Client: A tryptophan on one strand stands out in this site on allene oxide cyclase from Paracoccaceae. What does a binder have to work with around it?

Target sequence: MNKVNFFSVILVTASVSGTPSLATGLDNLSQCYTRHYSAAHMQSQPKQNVTDLALEIDAKDKSVVISGTNRDGQFGYDTYSCYENPGSETLDPACMTFEAESQLWIKERGDGSIMITTRNTVLSDIGGTNFEYGDKDEQNGHYVFHLEEARHSVLMGTGPFFSYRLYPAKASACPKIGE

Starting minibinder, 71 residues: RRRPTTPAEFKAETTRYFEEENPELLAKFKAFLAKHGVDYEALVAGPNDDDFVAFVLNFELALGEEALASQ

In silico complex, binder last:
């Protein structure tokens, strides 16, 4: 089905248009980035499950919380540990969940926004790392959903990547998690 | 039981996988490191396990970007 071509979701043009730039540093980022997706966007991207995304960044603890609201209005999140190369290296922050089952990369754009690239992200009201892709736990009052409906891949160097541009927001715009 | 994967644990398992199970992928990782002026054996022997994690995760991203460009 042509509408499920995930390769058109990744912004290849971003990699073509960029000149070499300094690596993104977590301590140079805002504490909160958000994006609301229009109805037209959601219609054009039928496999995207989230209508709203937020990324909360804790540069001191080198962690991020990604959260979102799906098409049914359900809220979910997950927490990633991030790894930077200290010094003047050119590597952007790369983040992973427990046992490296899902990954997230952060690249700052020249306009103050960020691009995040994700693989295998699962969101839940108790944290996506508690669930495998395809799990259901509605009997216990929990919701589980993925950023995109896509076949899960665990092979290194393979599997679908999805990219999202997020914009800086006040820290209060990012949901409070785990309190 | 669940426990967090530490950088040291990630490094030990990933190097074991590269060397014992996937030497073809290891060769690609070494080439990726060389583009950044990094020697694999020095990286593995080095004390900074966070650097190892950062390089592997960015290698995975680079492989994914390369696969998309070839389509």
């Amino acid at each position: 089905m042509n509408k499920v071509n995930f390769f058109s979701v990744i912004l290849v043009t971003a990699s073509v248009s960029g000149t070499p730039s300094l690596a993104t540093g977590l301590d140079n980022l805002s504490q909160c980035y958000t994006r609301h997706y229009s109805a037209a966007h959601m219609q054009s991207q039928p496999k995207q499950n989230v209508t709203d995304l937020a990324l909360e960044i804790d540069a001191k603890d080198k962690s991020v919380v990604i959260s979102g609201t799906n098409r049914d209005g359900q809220f979910g999140y997950d927490t990633y540990s991030c790894y930077e190369n200290p010094g003047s290296e050119t590597l952007d922050p790369a983040c992973m969940t427990f046992e490296a089952e899902s990954q997230l990369w952060i690249k700052e754009r020249g306009d103050g926004s960020i691009m995040i690239t994700t693989r295998n992200t699962v969101l839940s009201d108790i944290g996506g790392t508690n669930f495998e892709y395809g799990d259901k736990d509605e009997q216990n009052g929990h919701y589980v959903f993925h950023l995109e409906e896509a076949r899960h891949s665990v092979l290194m160097g393979t599997g679908p990547f999805f990219s999202y541009r997020l914009y800086p927001a006040k820290a209060s715009a990012c949901p409070k998690i785990g309190e | 039981r669940r426990r967090p994967t530490t950088p040291a644990e990630f490094k030990a398992e990933t190097t074991r996988y590269f060397e014992e199970e996937n030497p073809e992928l290891l060769a690609k990782f070494k080439a990726f490191l060389a583009k950044h002026g990094v020697d694999y054996e020095a990286l593995v022997a080095g004390p900074n396990d966070d650097d190892f994690v950062a390089f592997v995760l960015n290698f995975e991203l680079a492989l994914g970007e390369e696969a998309l460009a070839s389509q």

Consultant: Besides Trp105, the target offers Tyr83, Met96 and Arg119 on strands, and Asn85, Leu91 and Met156 in loops. The binder meets them mainly with its fourth helix. All structures and binding effects here are computed estimates, with no experiment behind them.

Client: Is mutating the binder with Ala54Leu and Leu61Ser harmful or helpful?

Consultant: Harmful, the predictions say. Both sit in the fourth helix. Leu54 reaches beyond target Tyr83 to Glu84, Asn85 and Leu91, but Ser61 keeps only Trp105, giving up Thr117 and Phe161. Binder Asp51 also loses its hydrogen bond to target Asn85. Either mutation could be responsible.

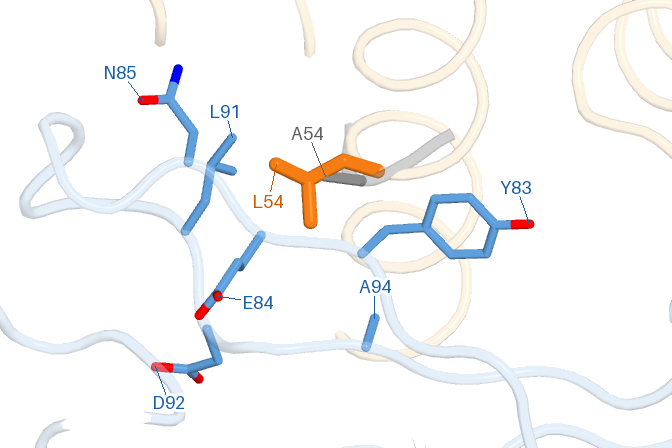
Ala54Leu beside target Tyr83, Asn85 and Leu91, with the old side chain gray, the new one orange and target residues blue. These views use one predicted model apiece and draw its polar contacts as dashes; the text goes by what most predictions agree on, which may be fewer bonds.

Client: Is binding worse or better with His36Thr and Leu57Phe?

Consultant: Far worse in the model, which finds no reliable placement. His36, in the second helix, hydrogen-bonds to target Thr90, while Leu57, in the fourth, nestles against Ala94, Cys95 and Met96. A phenyl ring may not fit there, though the two effects can't be separated.

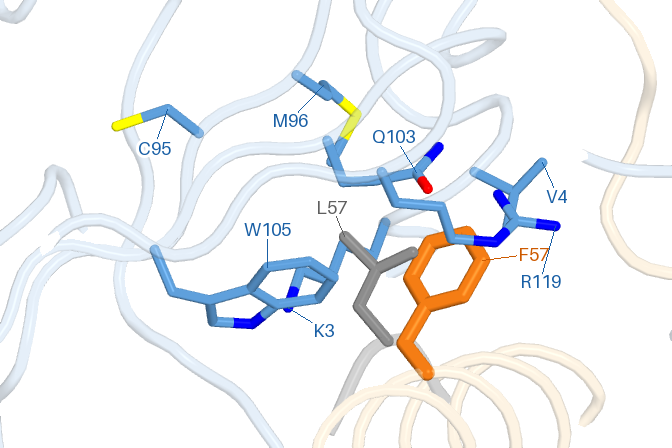
Leu57Phe with target Cys95, Met96 and Trp105.

Client: Which direction does affinity move with Leu61Lys?

Consultant: Upward, by prediction. Lysine keeps target Trp105 and Thr117 while releasing Phe161. The binder shifts, bringing its His36 against target Leu91 and its Asp51 against Pro86. Lysine's carbon chain can probably cover the tryptophan while its charged tip stays in water. This mutant becomes the parent sequence.

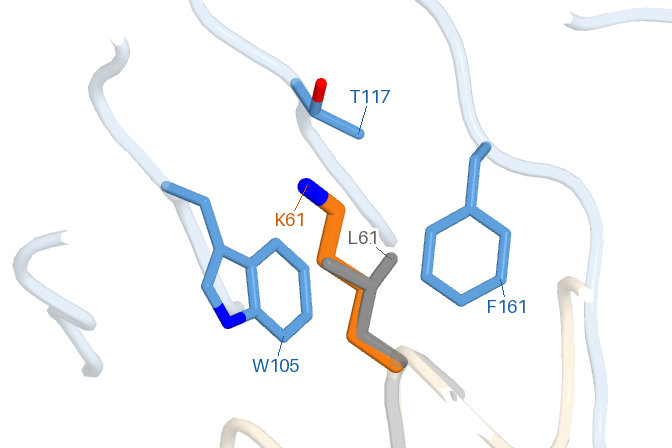
Leu61Lys with target Trp105, Thr117 and Phe161.

Client: If Leu25Trp were made, would binding suffer?

Consultant: Yes, it is expected to. Leu25, in the second helix, rests on target Met156, whereas tryptophan finds no lasting contact. A bigger hydrophobic side chain doesn't necessarily make a bigger interface.

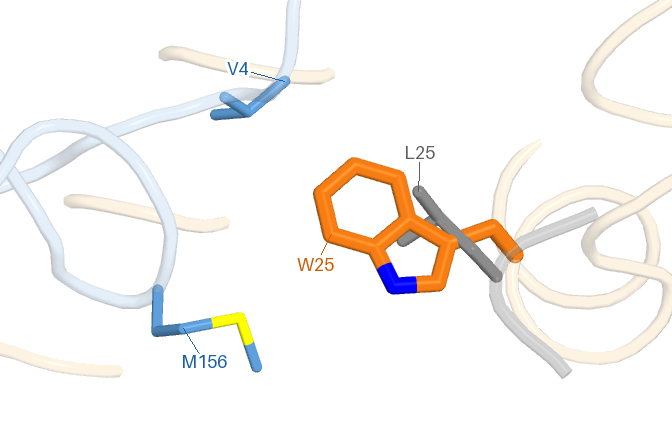
Leu25Trp near target Met156.

Client: How would Phe10Gln change the interaction?

Consultant: It would weaken it greatly in the model, leaving no trustworthy arrangement. Phe10, in the first helix, lies against target Met96 and Phe98. A polar amide is presumably a poor substitute on that greasy patch.

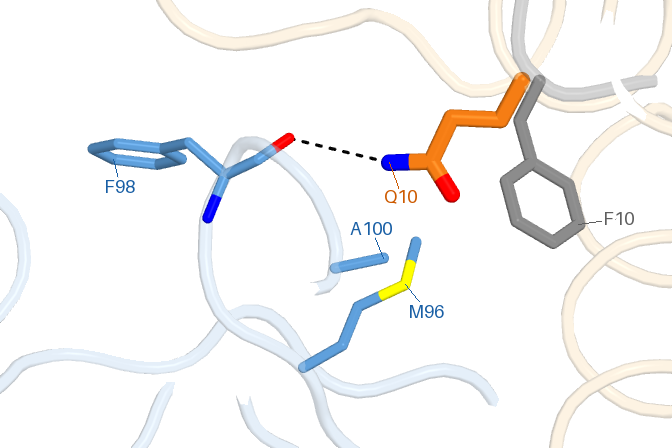
Phe10Gln with target Met96, Phe98 and Ala100.

Client: Is Val53Met harmful or helpful?

Consultant: Harmful, as computed. This fourth-helix valine touches target Tyr83, and methionine adds Met96. However, binder Asp51 loses its hydrogen bonds to target Asn85 and its contact with Pro86. The longer side chain may nudge the helix off that loop.

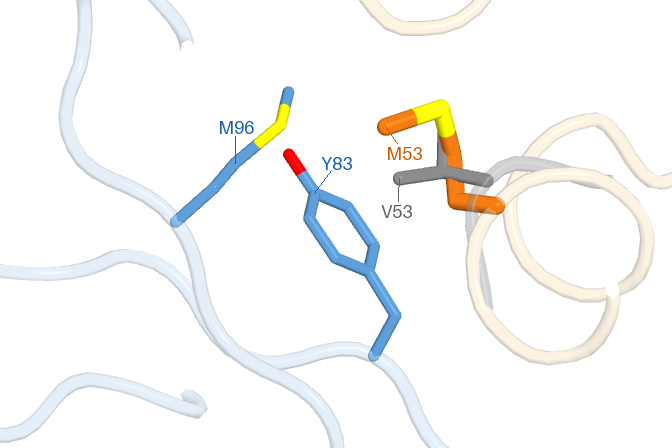
Val53Met with target Tyr83 and Met96.

Client: Is binding worse or better with Arg1Tyr and Asn48Ser?

Consultant: Predicted to be worse. Both are peripheral loop positions: Tyr1 gains a glancing touch on target Glu101, and Ser48 loses one on Pro86. Binder Arg3 gains a salt bridge to target Glu132, but Asp51 loses a hydrogen bond to Asn85 and Ala54 leaves Glu84. The mutated residues' own contacts explain little.

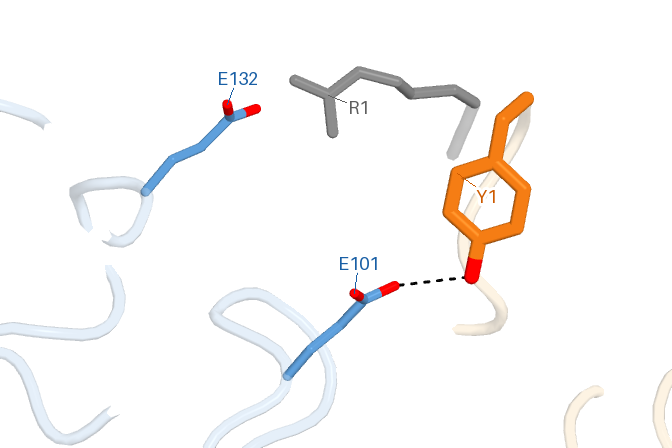
Arg1Tyr near target Glu101 and Glu132.

Client: Which way does affinity move with Glu60Tyr and Lys61Met?

Consultant: Downward, in the model. Glu60, in the fourth helix, forms a salt bridge with target Arg119, which tyrosine trades for packing against Met156 and Gly157. Met61 keeps Trp105 and Thr117 but lacks lysine's charge. Either loss of polarity could matter.

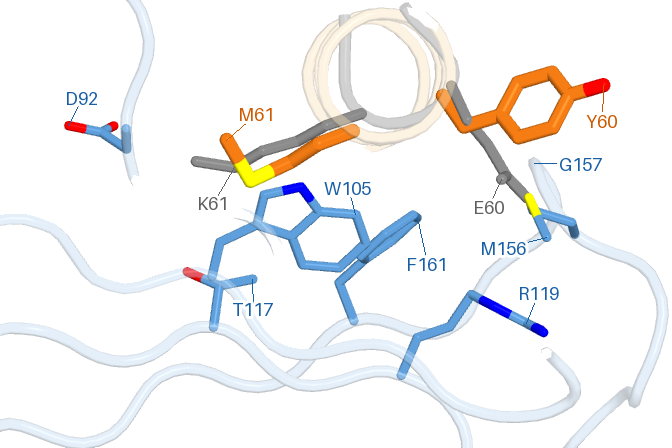
Glu60Tyr and Lys61Met with target Trp105, Thr117, Arg119 and Met156.

Client: If Leu57Asn were made, would binding suffer?

Consultant: Yes, severely, by prediction, and no dependable complex emerges. Leucine fits against target Ala94 and Met96, where asparagine would probably bury a polar group without partners. Taken with the Phe57 mutant, this suggests that both shape and hydrophobicity matter.

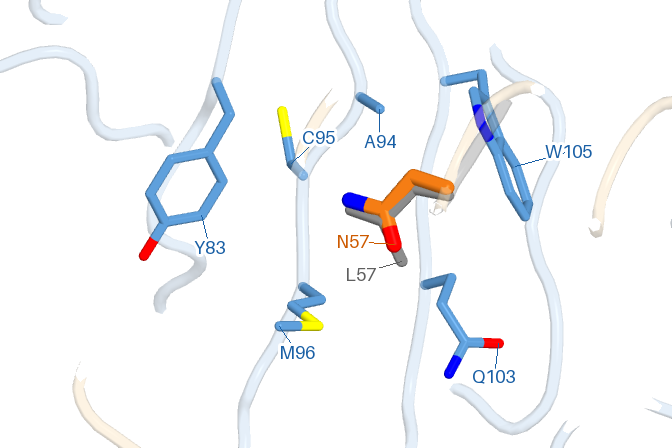
Leu57Asn, overlaid on the parent's pose, with target Ala94, Met96 and Trp105.

Client: How would Phe10Met and Leu25Phe change the interaction?

Consultant: They are expected to weaken it sharply. Met10 keeps target Met96 but loses Phe98, while Phe25 still meets Met156. Binder Pro7 also leaves target Tyr83, and His36 leaves Leu91. Given the glutamine result, I suspect the missing ring at position 10, but Phe25 may contribute.

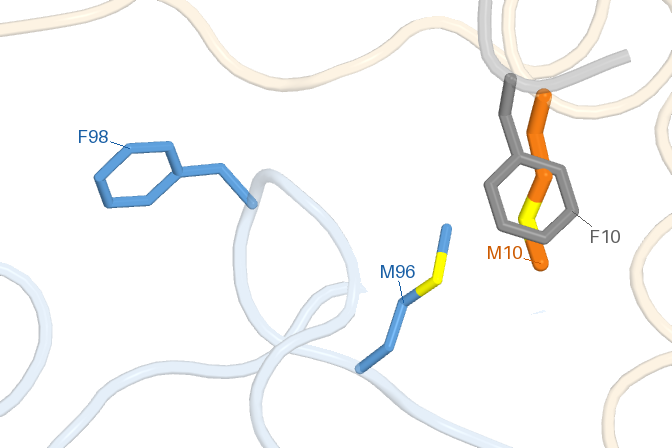
Phe10Met with target Met96 and Phe98.

Client: Is Phe18Leu harmful or helpful?

Consultant: Neither, apparently: predicted binding is about the same, and the parent sequence stays. Phe18, in the first helix, lies on target Met156, which leucine only brushes. That contact seems dispensable.

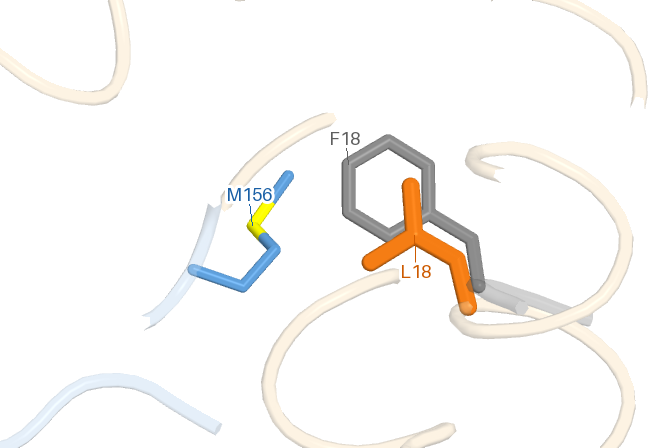
Phe18Leu near target Met156.

Client: Is binding worse or better with Phe18Tyr and Ala54Asn?

Consultant: Better, as modeled. Tyr18 lets go of target Met156. Asn54 keeps alanine's contacts with Tyr83 and Glu84, adds Asn85, and hydrogen-bonds to the backbones of Tyr83 and Asp92. The binder shifts, and its Asp51 loses its hydrogen bonds to target Asn85. An amide satisfying backbone groups, which Leu54 cannot do, is a plausible but unisolated cause. Both mutations enter the parent sequence.

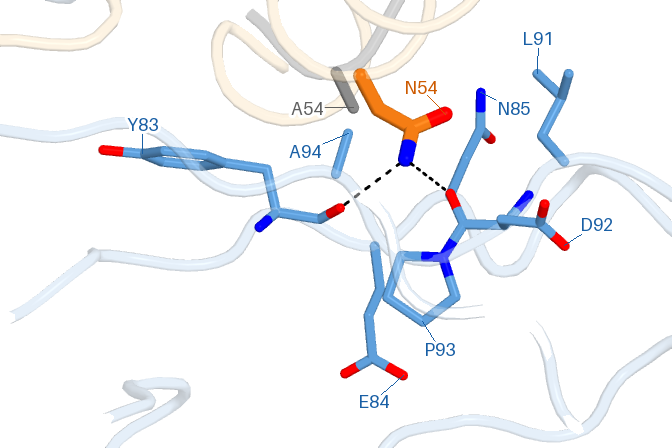
Ala54Asn with target Tyr83, Glu84, Asn85 and Asp92.

Client: Which direction does affinity move with Phe55Thr and Lys61Phe?

Consultant: Steeply downward, by prediction. Phe55, in the fourth helix, covers target Asn85 and Leu91, and threonine holds neither. Phe61 keeps Trp105 and Thr117 and adds Lys107 as the binder repositions. The lost ring at 55, the new ring at 61, or both may be costly.

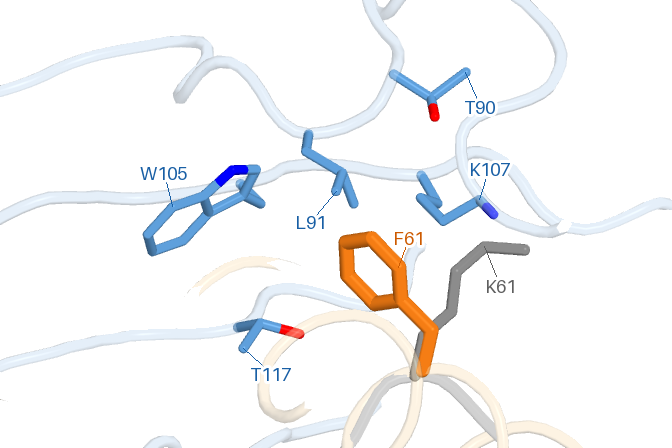
Lys61Phe, with the parent overlaid on the new pose, beside target Trp105, Lys107 and Thr117.

Client: If Lys61Ser were made alone, would binding suffer?

Consultant: Yes, heavily in the model, with no credible docking. Serine is probably too short to span target Trp105 and Thr117, as the earlier Ser61 mutant also suggests. Polarity alone doesn't seem to replace lysine's reach.

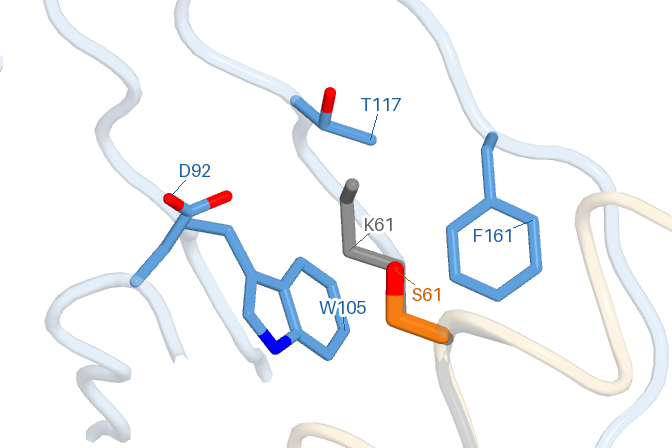
Lys61Ser, overlaid on the parent's pose, with target Trp105 and Thr117.

Client: How would Phe32Met, Asn54Thr and Glu60Arg change the interaction?

Consultant: They would weaken it greatly, the predictions say. Met32, in the second helix, loses a faint contact with target Leu91. Thr54 still touches Tyr83 and Glu84 but drops both backbone hydrogen bonds. Glu60 by now only grazes target Arg119, and arginine puts a like charge beside it. The pose moves, and no single mutation can be blamed.

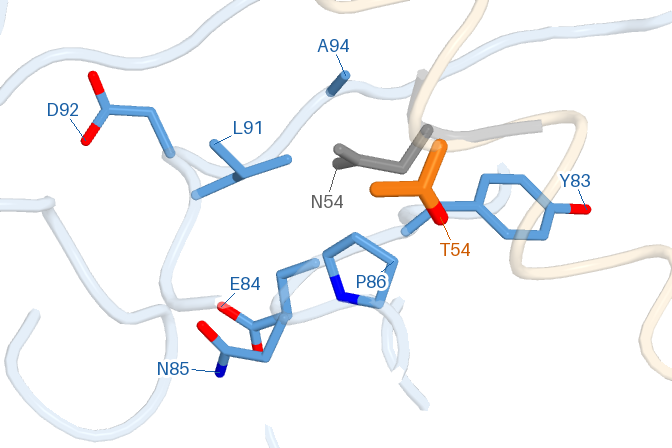
Asn54Thr with target Tyr83, Glu84 and Asp92.

Client: Is Phe55Tyr harmful or helpful?

Consultant: Neither, as computed, so it isn't kept. The ring still covers target Asn85 and Leu91, and the hydroxyl group can account for a new hydrogen bond to Asn85. Meanwhile the binder shifts and its Leu68 leaves target Phe161. An exposed hydrogen bond often gains little over bonding to water.

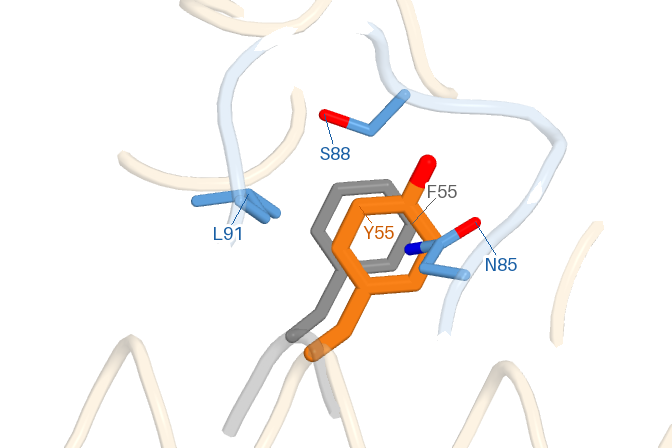
Phe55Tyr with target Asn85, Ser88 and Leu91.

Client: Is binding worse or better with Tyr17Lys, Asp51Leu and Glu60Ser?

Consultant: Predicted to be better. Lys17, in the first helix, gives up a marginal touch on target Met156. Leu51, in the fourth, lies against Asn85 as aspartate does. Ser60 replaces glutamate's loose contacts with hydrogen bonds to target Arg119 and the Gly157 backbone, and the pose adjusts so that binder Leu57 meets target Cys95. A small hydroxyl may let the helix sit closer, though credit belongs to the trio. All three join the parent sequence.

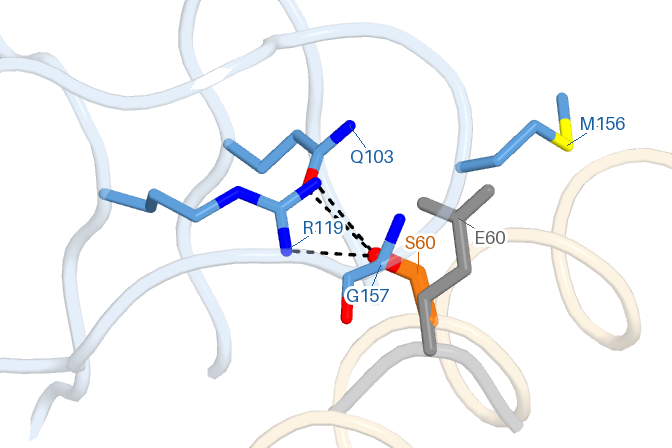
Glu60Ser with target Gln103, Arg119 and Gly157.

Client: Which direction does affinity move with Thr5Lys, Phe55Tyr and Leu68Ala?

Consultant: It stays about level in the model, so the parent sequence stands. In the binder's opening loop, Lys5 swaps light contacts for a backbone-to-backbone hydrogen bond with target Phe98. Tyr55 again bonds to Asn85, and position 68, late in the fourth helix, has no stable contact either way. The added contacts bring no evident net gain.

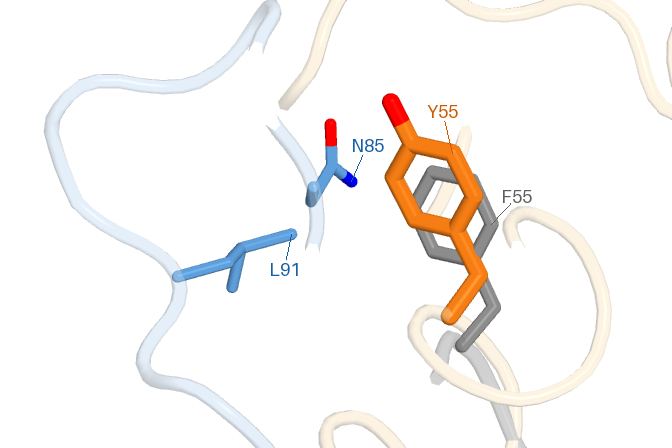
Phe55Tyr with target Asn85 and Leu91.

Client: Which design comes out best overall?

Consultant: The one carrying Tyr17Lys, Phe18Tyr, Asp51Leu, Ala54Asn, Glu60Ser and Leu61Lys. It is predicted to bind far better than the starting design, with a confidently modeled interface.

Final sequence: RRRPTTPAEFKAETTRKYEEENPELLAKFKAFLAKHGVDYEALVAGPNDDLFVNFVLNFSKALGEEALASQ

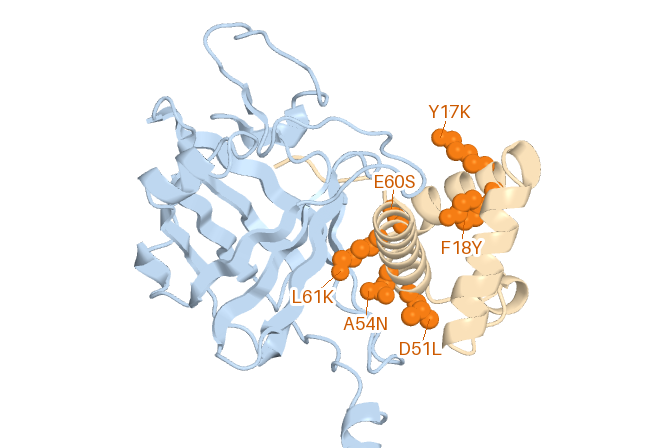
The whole final complex, with the target pale blue, the binder pale orange and side chains that differ from the start as orange spheres.

Client: So what does this target want from a binder?

Consultant: The predictions favor a hydrophobic center with well-placed polar groups around it. Binder Leu57 against target Ala94, Cys95 and Met96, and Phe10 against Met96, form that center. Compact Val53 suits target Tyr83, and phenylalanine or tyrosine at 55 covers Asn85 and Leu91. Position 61 favors lysine, long and charged at the tip, across target Trp105 and Thr117.

Among the polar groups, binder Asn54 bonds to the target backbone at Tyr83 and Asp92, Asn58 also to the Asp92 backbone, and Ser60 to Arg119 and Gly157. Support for Asn54 and Ser60 comes only from combined mutations, and Asn58 is never varied.

The predictions argue against polar replacements at 10 or 57, a short side chain at 61, and extra bulk at 25 or 53. Less certainly, they disfavor a ring at 57 or 61 and a positive charge at 60. An added contact seems worth little if it unsettles those already in place.